Student: The target is a VWFA domain-containing protein from Rhodococcus, possibly just one domain of it. Its sequence: MVEFNKFDVEAAKTLPFYLVFDVSYSMSDVIDAVNGCLSELKDAIGNMPLLADIARVSVISFADSAQVEIPMGDISLASEIYQGHSLLQVRGGTSFSAAFRELKSAIERDIADLKLEGERKVFRPTAFFITDGEPLDRDWQQAFSELTTIKQYPLLYPFGFGDANESTLAAITYPQNRENGKKPAQYFTVKAGASPGAAIEKIAKVVIQSVVSFTQSATEGAPAVQIDTRGTEDVVETHYLDEM

Which site does our nanobody cover? It starts as: QVQLVETGGGLVQPGGSLRLSCTASGFSIKNHFMNWVRQAPGKGLEWLSGITAGGDSKYYADSVKGRFTISRDNAKNTLYLQMNSLQPDDTAVYFCAKLELVLEGLKVQLEPEIWGQGTQVTVSS

A model of the two together, with the target as the first chain:
């Protein structure tokens, strides 16, 4: 077993990740798989000290309201996540405004806190936004603007399954071009015919792959900004916003 | 040709010190997470320590923390391991390696991408 000890942790790098889950009642068929996803991410980070040091993760749920389920930190230490525990539970409604405002508030607080953990360099946060539907609130565009105009705005990667609308997913993808040579932004859908459980399992793999890949590239300079769906393409479909 | 070459091994008494060096050729270490691993007789590979490209984070296995110090000199394309308070259990071939984080299934592993021939360290009274 490998354990790590930080003797000379100065100017260390931190990658904030936010998992933002729709927990509206339409998610009732997959919520157990979503909770399993959290267990898998916790275990993946916990068995690799380099990930646990660099990748810091928060979990936010939303329905009519949004809340932080796991505060920003080392998710491998989150005692709230364990086998058989239903941390995320379905609730009524689908307010994208609530999700974006909670995410904005969390980012502003968490970036300040992470910078206080010694001489840490905190990279731009990444948010995985996972939903099976349309927003029920009419003013989500205002909340989206509030989120995306802060200095610490996230790279926002929407994942839609079920009844999620592609034009809505495209509209909440941010920034529309990525910094690495102005690469196209990405959003993701689930191919028709996939079972809801299989969809969540493959989305979880994409999320974990991204945490690993972005962490690897961060140890070598700067995090990647393109998500690689290798091994999930039978279920997860990548969409680019370049409109060629 | 891409190569890592370890030097500085040898015979040392218990409680002694050695400094290992690892020089890369055919590629630059400056952009890579670099590692030391060892293989004791009849045992598998044991990861010991790693250091980020900028040298800003250093990681140690529990078996060596407090006794070993990893460092790098990117201008010389060289990785170092200072080993203090050596004990007979530290007897092994020591390898410098570029390891890659790989997701296999849902398990994250460090897999060798480039590694050297190793240098023998023997701790004996």
């Amino acid at each position: 077993m490998v354990e790590f000890n930080k003797f000379d942790v100065e100017a260390a790098k931190t990658l904030p990740f936010y998992l933002v889950f729709d927990v509206s009642y339409s998610m009732s068929d997959v919520i157990d798989a979503v909770n399993g996803c959290l267990s898998e991410l916790k275990d993946a980070i916990g068995n690799m000290p380099l990930l646990a040091d660099i990748a810091r993760v928060s979990v936010i749920s939303f329905a009519d309201s949004a809340q932080v389920e796991i505060p920003m930190g080392d998710i491998s230490l989150a005692s709230e996540i364990y086998q058989g525990h239903s941390l995320l539970q379905v609730r009524g409604g689908t307010s994208f405004s609530a999700a974006f405002r909670e995410l904005k508030s969390a980012i502003e607080r968490d970036i300040a806190d992470l910078k206080l953990e010694g001489e840490r360099k905190v990279f731009r946060p990444t948010a995985f936004f996972i939903t099976d539907g349309e927003p029920l609130d009419r003013d989500w565009q205002q909340a989206f603007s509030e989120l995306t105009t802060i200095k610490q705005y996230p790279l926002l990667y929407p994942f839609g399954f079920g009844d999620a609308n592609e034009s809505t997913l495209a509209a909440i993808t941010y920034p529309q071009n990525r910094e690495n040579g102005k690469k196209p932004a990405q959003y993701f859908t689930v191919k028709a015919g996939a079972s809801p459980g299989a969809a969540i399992e493959k989305i979880a793999k994409v999320v974990i792959q991204s945490v690993v890949s972005f962490t690897q590239s961060a140890t070598e300079g700067a995090p990647a900004v393109q998500i690689d769906t290798r091994g999930t393409e039978d279920v997860v479909e990548t969409h680019y916003l370049d409109e060629m | 040709q891409v190569q890592l070459v370890e030097t500085g091994g040898g015979l040392v008494q218990p409680g002694g010190s050695l400094r290992l060096s690892c020089t890369a050729s055919g590629f630059s270490i400056k952009n890579h997470f670099m590692n030391w691993v060892r293989q004791a007789p009849g045992k598998g590979l044991e990861w010991l320590s790693g250091i980020t490209a900028g040298g800003d984070s250093k990681y140690y296995a529990d078996s060596v923390k407090g006794r070993f110090t990893i460092s790098r000199d990117n201008a010389k394309n060289t990785l170092y391991l200072q080993m203090n308070s050596l004990q007979p259990d530290d007897t092994a071939v020591y390898f410098c390696a570029k390891l890659e984080l790989v997701l296999e299934g849902l398990k994250v592993q460090l897999e060798p991408e480039i590694w050297g021939q190793g240098t023998q360290v023997t701790v004996s009274s």

Tutor: A mostly helical surface mixing hydrophobic and charged side chains. All structures and outcomes here are computed predictions, unconfirmed by experiment. Numbering runs sequentially along each chain, with no antibody scheme. Substitutions are always in the binder, made on the incumbent, the best design so far.

Student: What do p.Lys58Gly, p.Tyr59Arg and p.Val108Lys do?

Tutor: In CDR2, Lys58 grazes target Phe7 and Asp8, while Tyr59 contacts target Leu50 and hydrogen-bonds to Asp53. CDR3's Val108 nestles among target Ala44, Met48, Leu51 and Val212. The modelled interface deteriorates sharply, leaving no reliable pose. Lysine's charge probably suits that hydrophobic patch poorly.

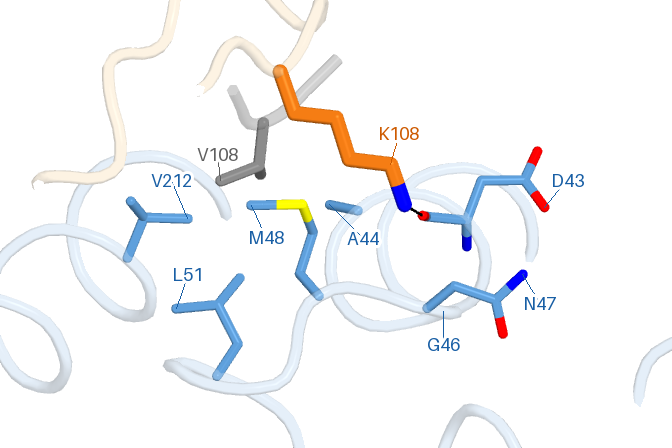
Substitution p.Val108Lys near target Ala44, Met48, Leu51 and Val212, with the old side chain gray, the new orange and target residues blue. These views use one predicted model apiece and draw its polar contacts as dashes; the discussion ignores those that don't recur across predictions.

Student: And p.Ala53Asp with p.Leu106Ile?

Tutor: Ala53 shares a backbone hydrogen bond with target Thr219; Leu106 touches target Glu40. Predicted affinity falls. Both contacts survive, and the new aspartate forms a salt bridge with target Lys13, so the contacts don't explain the decline.

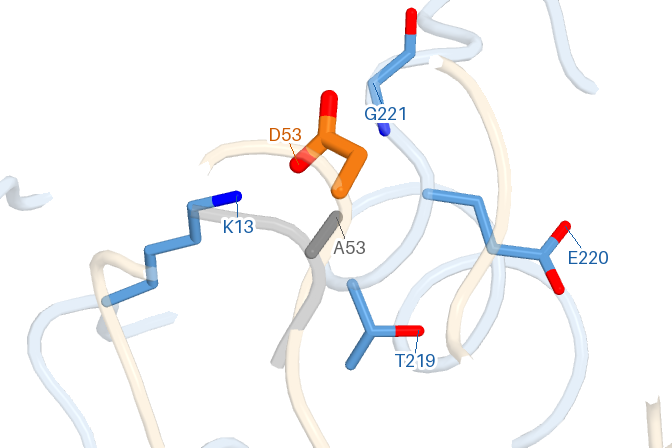
Substitution p.Ala53Asp beside target Lys13, Thr219 and Glu220.

Student: What about p.Phe33Ser, p.Asp56Tyr and p.Lys107Phe?

Tutor: CDR1's Phe33 rests against target Leu50 and Thr219; Asp56 skims target residues 10–13, and Lys107 target Asn47. This variant scores far below the incumbent and cannot be placed confidently. Losing the ring at 33 may remove important packing.

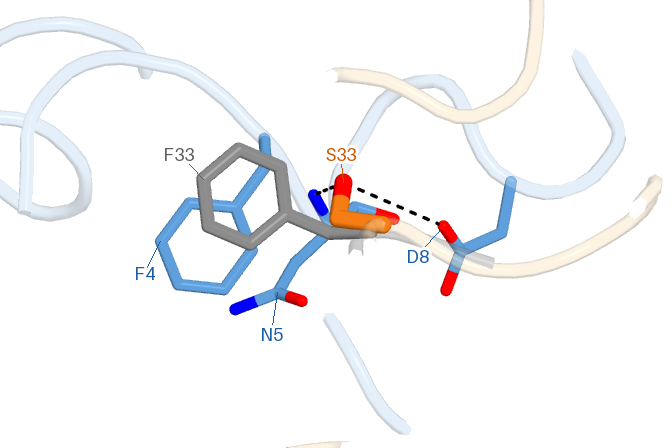
Substitution p.Phe33Ser, old binder overlaid on the new pose, with target Phe4, Asn5 and Asp8.

Student: How do p.Leu101His and p.Leu110Val fare?

Tutor: Both CDR3 leucines touch target Met48, with Leu101 also reaching target Leu50 and Gln216. Predicted affinity falls steeply, and no dependable pose emerges. Polar histidine and shorter valine plausibly cover this greasy surface less well.

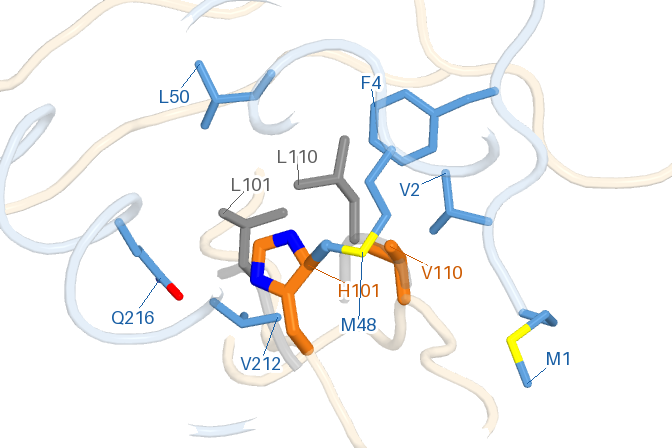
Substitutions p.Leu101His and p.Leu110Val with target Met48, Leu50 and Gln216.

Student: What happens with p.Phe33Val, p.Thr52Arg and p.Leu99Met?

Tutor: Phe33 leans on target Leu50 and Thr219; Thr52 brushes that threonine, and Leu99 target Gln216. The combination is predicted to diminish binding greatly, with placement uncertain. Ring loss or crowding by arginine could be responsible.

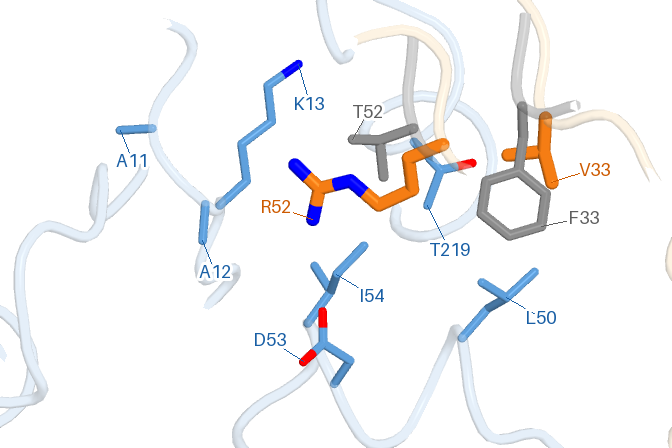
Substitutions p.Thr52Arg and p.Phe33Val with target Leu50, Asp53 and Thr219.

Student: And p.Ala53Ser, p.Tyr59Leu and p.Gly105Ile?

Tutor: Ala53 bonds to target Thr219, Tyr59 bonds to target Asp53, and Gly105 grazes target Lys205. The modelled interface deteriorates severely, without a trustworthy pose. Leucine cannot supply tyrosine's hydrogen bond, which may contribute.

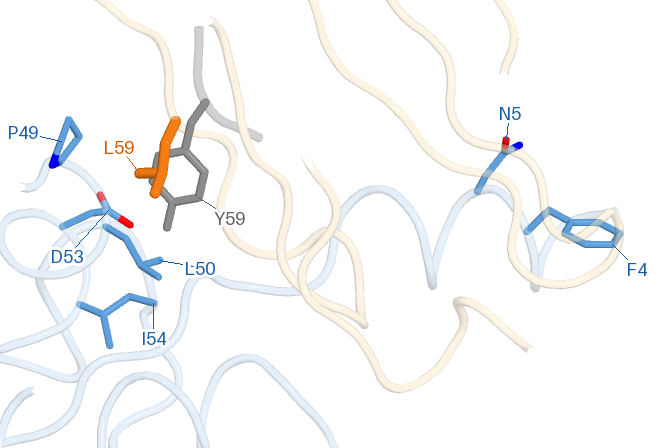
Substitution p.Tyr59Leu with target Pro49, Leu50 and Asp53.

Student: What about p.Phe33Trp, p.Glu100Gln and p.Leu106Trp?

Tutor: Phe33 covers target Leu50 and Thr219, Glu100 skims target Gln216, and Leu106 meets only target Glu40. Predicted affinity rises, and all three carry forward. Trp106 spans target Glu40, Glu201, Ala204, Lys205 and Ile208, whereas Trp33 keeps only target Leu50 and Gln100 stays peripheral. The broad ring at 106 likely helps by covering more helical surface, though its effect isn't isolated.

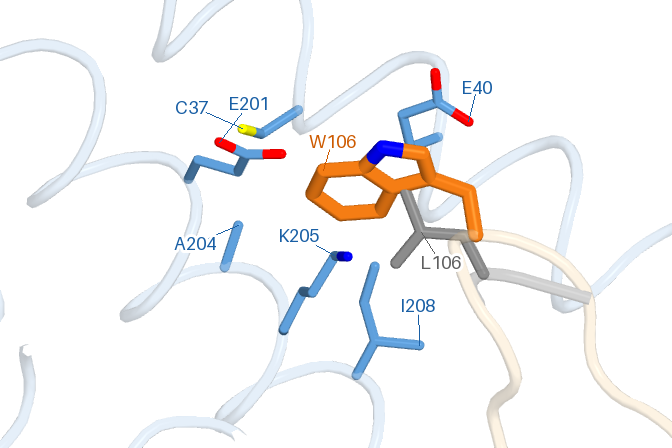
Substitution p.Leu106Trp among target Glu40, Glu201, Ala204, Lys205 and Ile208.

Student: How do p.Ala53Pro, p.Ser57Thr and p.Leu99Phe compare?

Tutor: Ala53 now only brushes target Thr219, Ser57 grazes target Asp53, and Leu99 makes a backbone hydrogen bond with target Gln216. The variant scores far below the incumbent. Phe99 keeps that bond, but Thr57 disengages and Tyr59 loses packing against target Asp53. Proline perhaps distorts CDR2.

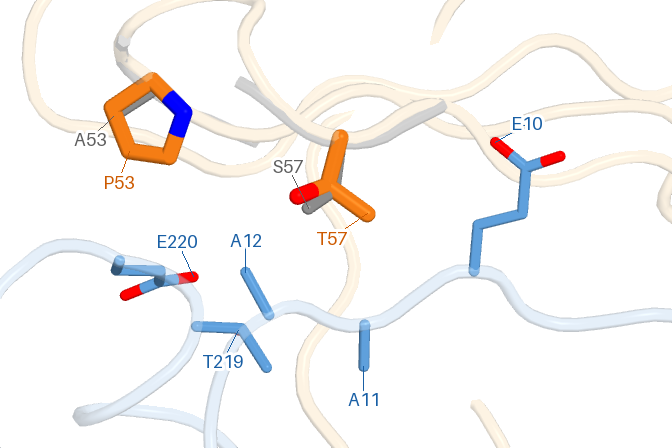
Substitutions p.Ser57Thr and p.Ala53Pro, old binder overlaid on the new pose, with target Glu10, Thr219 and Glu220.

Student: And p.Gly55Asp, p.Leu101Phe and p.Gly105Lys?

Tutor: Gly55 has no steady partner, Leu101 contacts target Met48, Val212 and Gln216, and Gly105 skims target Lys205. Predicted affinity is essentially unchanged, so the incumbent stays. Asp55 pairs with target Lys13, Phe101 reaches target Leu50 and Leu51, and Lys105 finds no partner. Tyr59 loses its hold on target Asp53, possibly cancelling the gains.

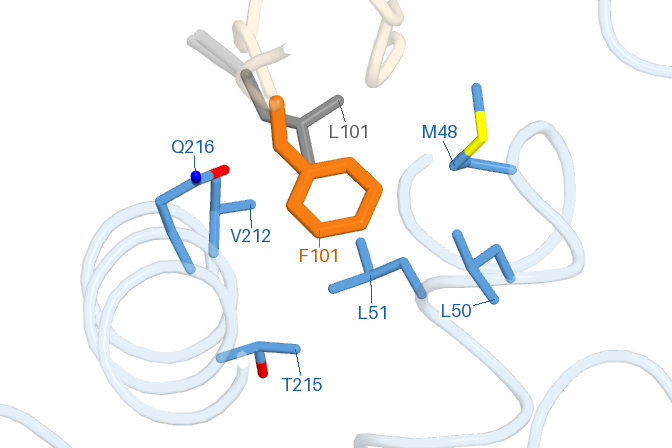
Substitution p.Leu101Phe near target Met48, Leu50, Leu51 and Gln216.

Student: What follows from p.Asp56Asn, p.Gly105Glu and p.Trp106Ile?

Tutor: Asp56 brushes target Glu10 and Ala12, Gly105 borders target Lys205, and Trp106 covers its helical patch. The modelled interface deteriorates markedly. Asn56 remains peripheral, Glu105 lacks steady contact, and Ile106 retains only target Glu40, suggesting it is too small to replace tryptophan.

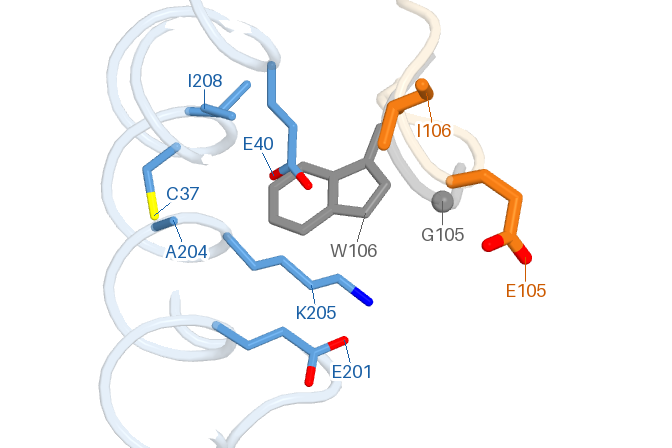
Substitutions p.Trp106Ile and p.Gly105Glu near target Glu40, Lys205 and Ile208.

Student: What about p.Tyr59Ile with p.Gly105Tyr?

Tutor: Tyr59 lies against target Pro49, Leu50 and Asp53; Gly105 just reaches target Lys205. Predicted affinity falls sharply. Ile59 keeps only target Leu50, and Tyr105 makes no lasting contact. Losing the ring and hydrogen bond at 59 probably matters, although the loop may also prefer glycine at 105.

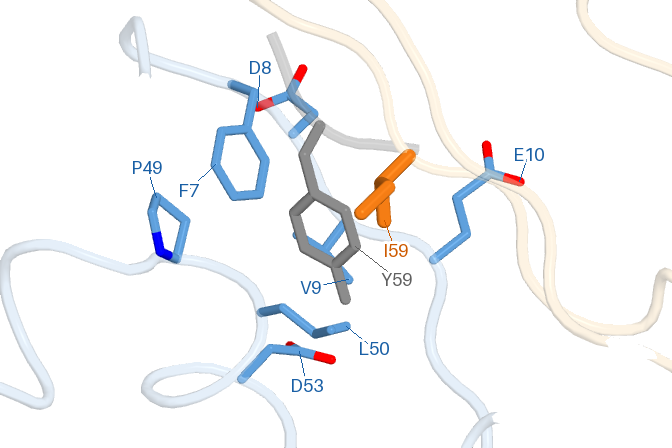
Substitution p.Tyr59Ile beside target Pro49, Leu50 and Asp53.

Student: And p.Gly55Ser with p.Asp56Ser?

Tutor: Gly55 lacks a partner, and Asp56 skims target Glu10 and Ala12. The pair is predicted to boost binding and joins the incumbent. Both serines lightly touch the loop around target Val9. The pose shifts: Trp33 gains target Gln216 and Glu220, while Val108 leaves target Met48, Leu51 and Val212. Removing negative charge beside an acidic loop may help.

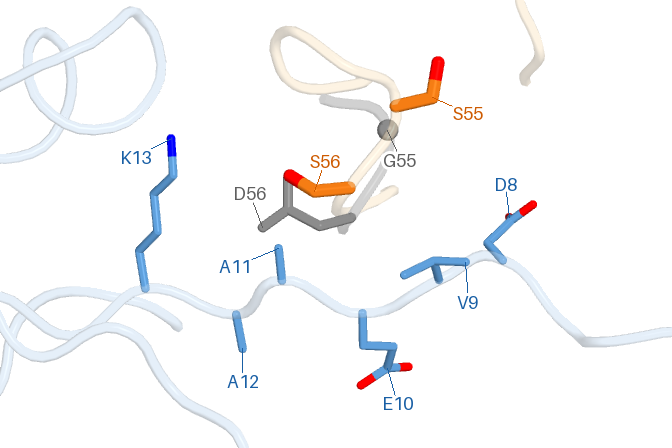
Substitutions p.Asp56Ser and p.Gly55Ser beside target Asp8, Val9 and Glu10.

Student: How do p.Ser56Gly, p.Leu103Phe and p.Trp106Tyr fare?

Tutor: Ser56 grazes that loop, Leu103 contacts target Lys205, Ile208 and Gln209, and Trp106 holds its patch. This scores far below the incumbent. In a shifted pose, Gly56 disengages, Phe103 loses target Lys205 and a backbone hydrogen bond to Gln209, and Tyr106 reaches only target Glu40. Aromatic character alone seems insufficient at 106.

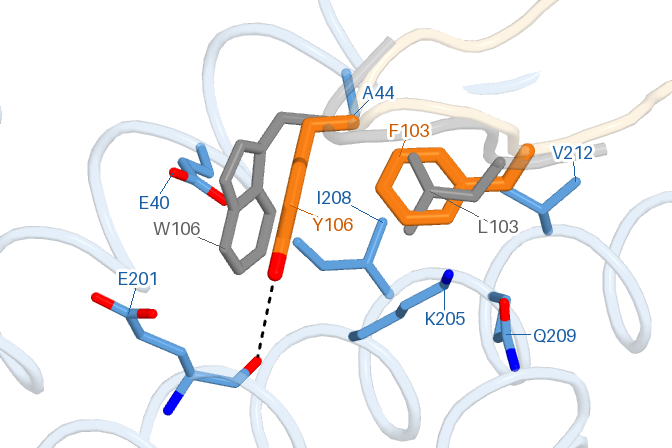
Substitutions p.Trp106Tyr and p.Leu103Phe near target Glu40, Lys205, Ile208 and Gln209.

Student: What do p.Asn31Asp, p.Leu99Ile and p.Gln109Gly do?

Tutor: Asn31 brushes target Glu220, Leu99 has its backbone bond with target Gln216, and Gln109 has no steady partner. The modelled interface improves, and all three are kept. Their contacts are unchanged, but binder Gln100 gains a hydrogen bond to target Gln216, perhaps through subtle CDR3 rearrangement.

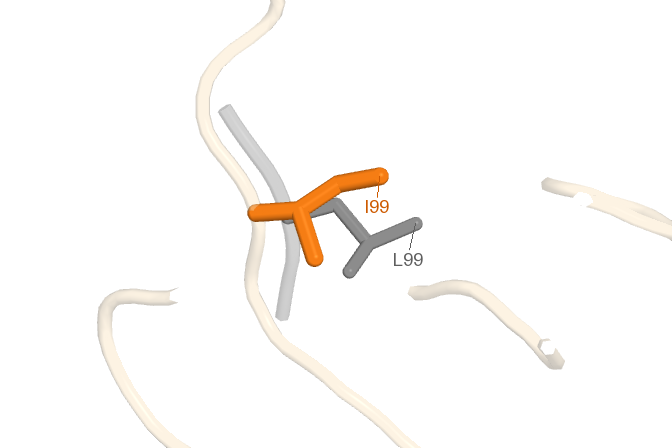
Substitution p.Leu99Ile, with no target residue close enough to draw.

Student: Which design is best overall?

Tutor: That variant, which scores far above the start. It carries p.Asn31Asp, p.Phe33Trp, p.Gly55Ser, p.Asp56Ser, p.Leu99Ile, p.Glu100Gln, p.Leu106Trp and p.Gln109Gly: QVQLVETGGGLVQPGGSLRLSCTASGFSIKDHWMNWVRQAPGKGLEWLSGITAGSSSKYYADSVKGRFTISRDNAKNTLYLQMNSLQPDDTAVYFCAKIQLVLEGWKVGLEPEIWGQGTQVTVSS

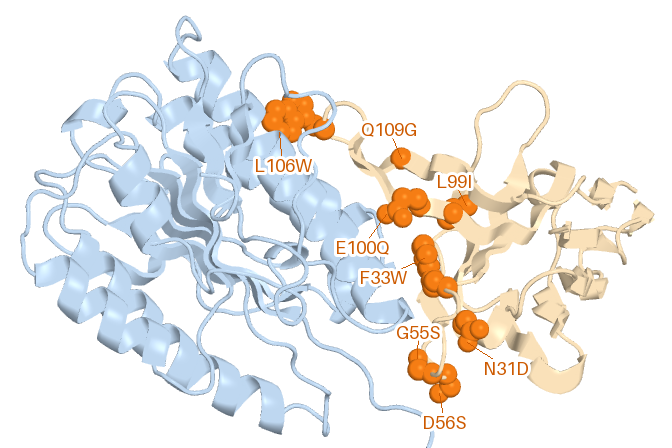
The final complex, target pale blue and binder pale orange, with substituted side chains as orange spheres.

Student: So what does this target want from a binder?

Tutor: Substitutions come in groups, so individual preferences are inferred. The predictions favor tryptophan at 106, spanning target Glu40 and the helix around Ala204; tyrosine at 59, hydrogen-bonding to target Asp53; and an aromatic at 33 against target Leu50. They also favor hydrophobic residues at 101 and 103, covering target Met48 and Ile208, hydrogen bonds from positions 99–101 to target Gln216, and small neutral side chains at 55 and 56. They argue against shrinking 33 or 106, replacing Tyr59, or putting polar or charged side chains at 101 or 108.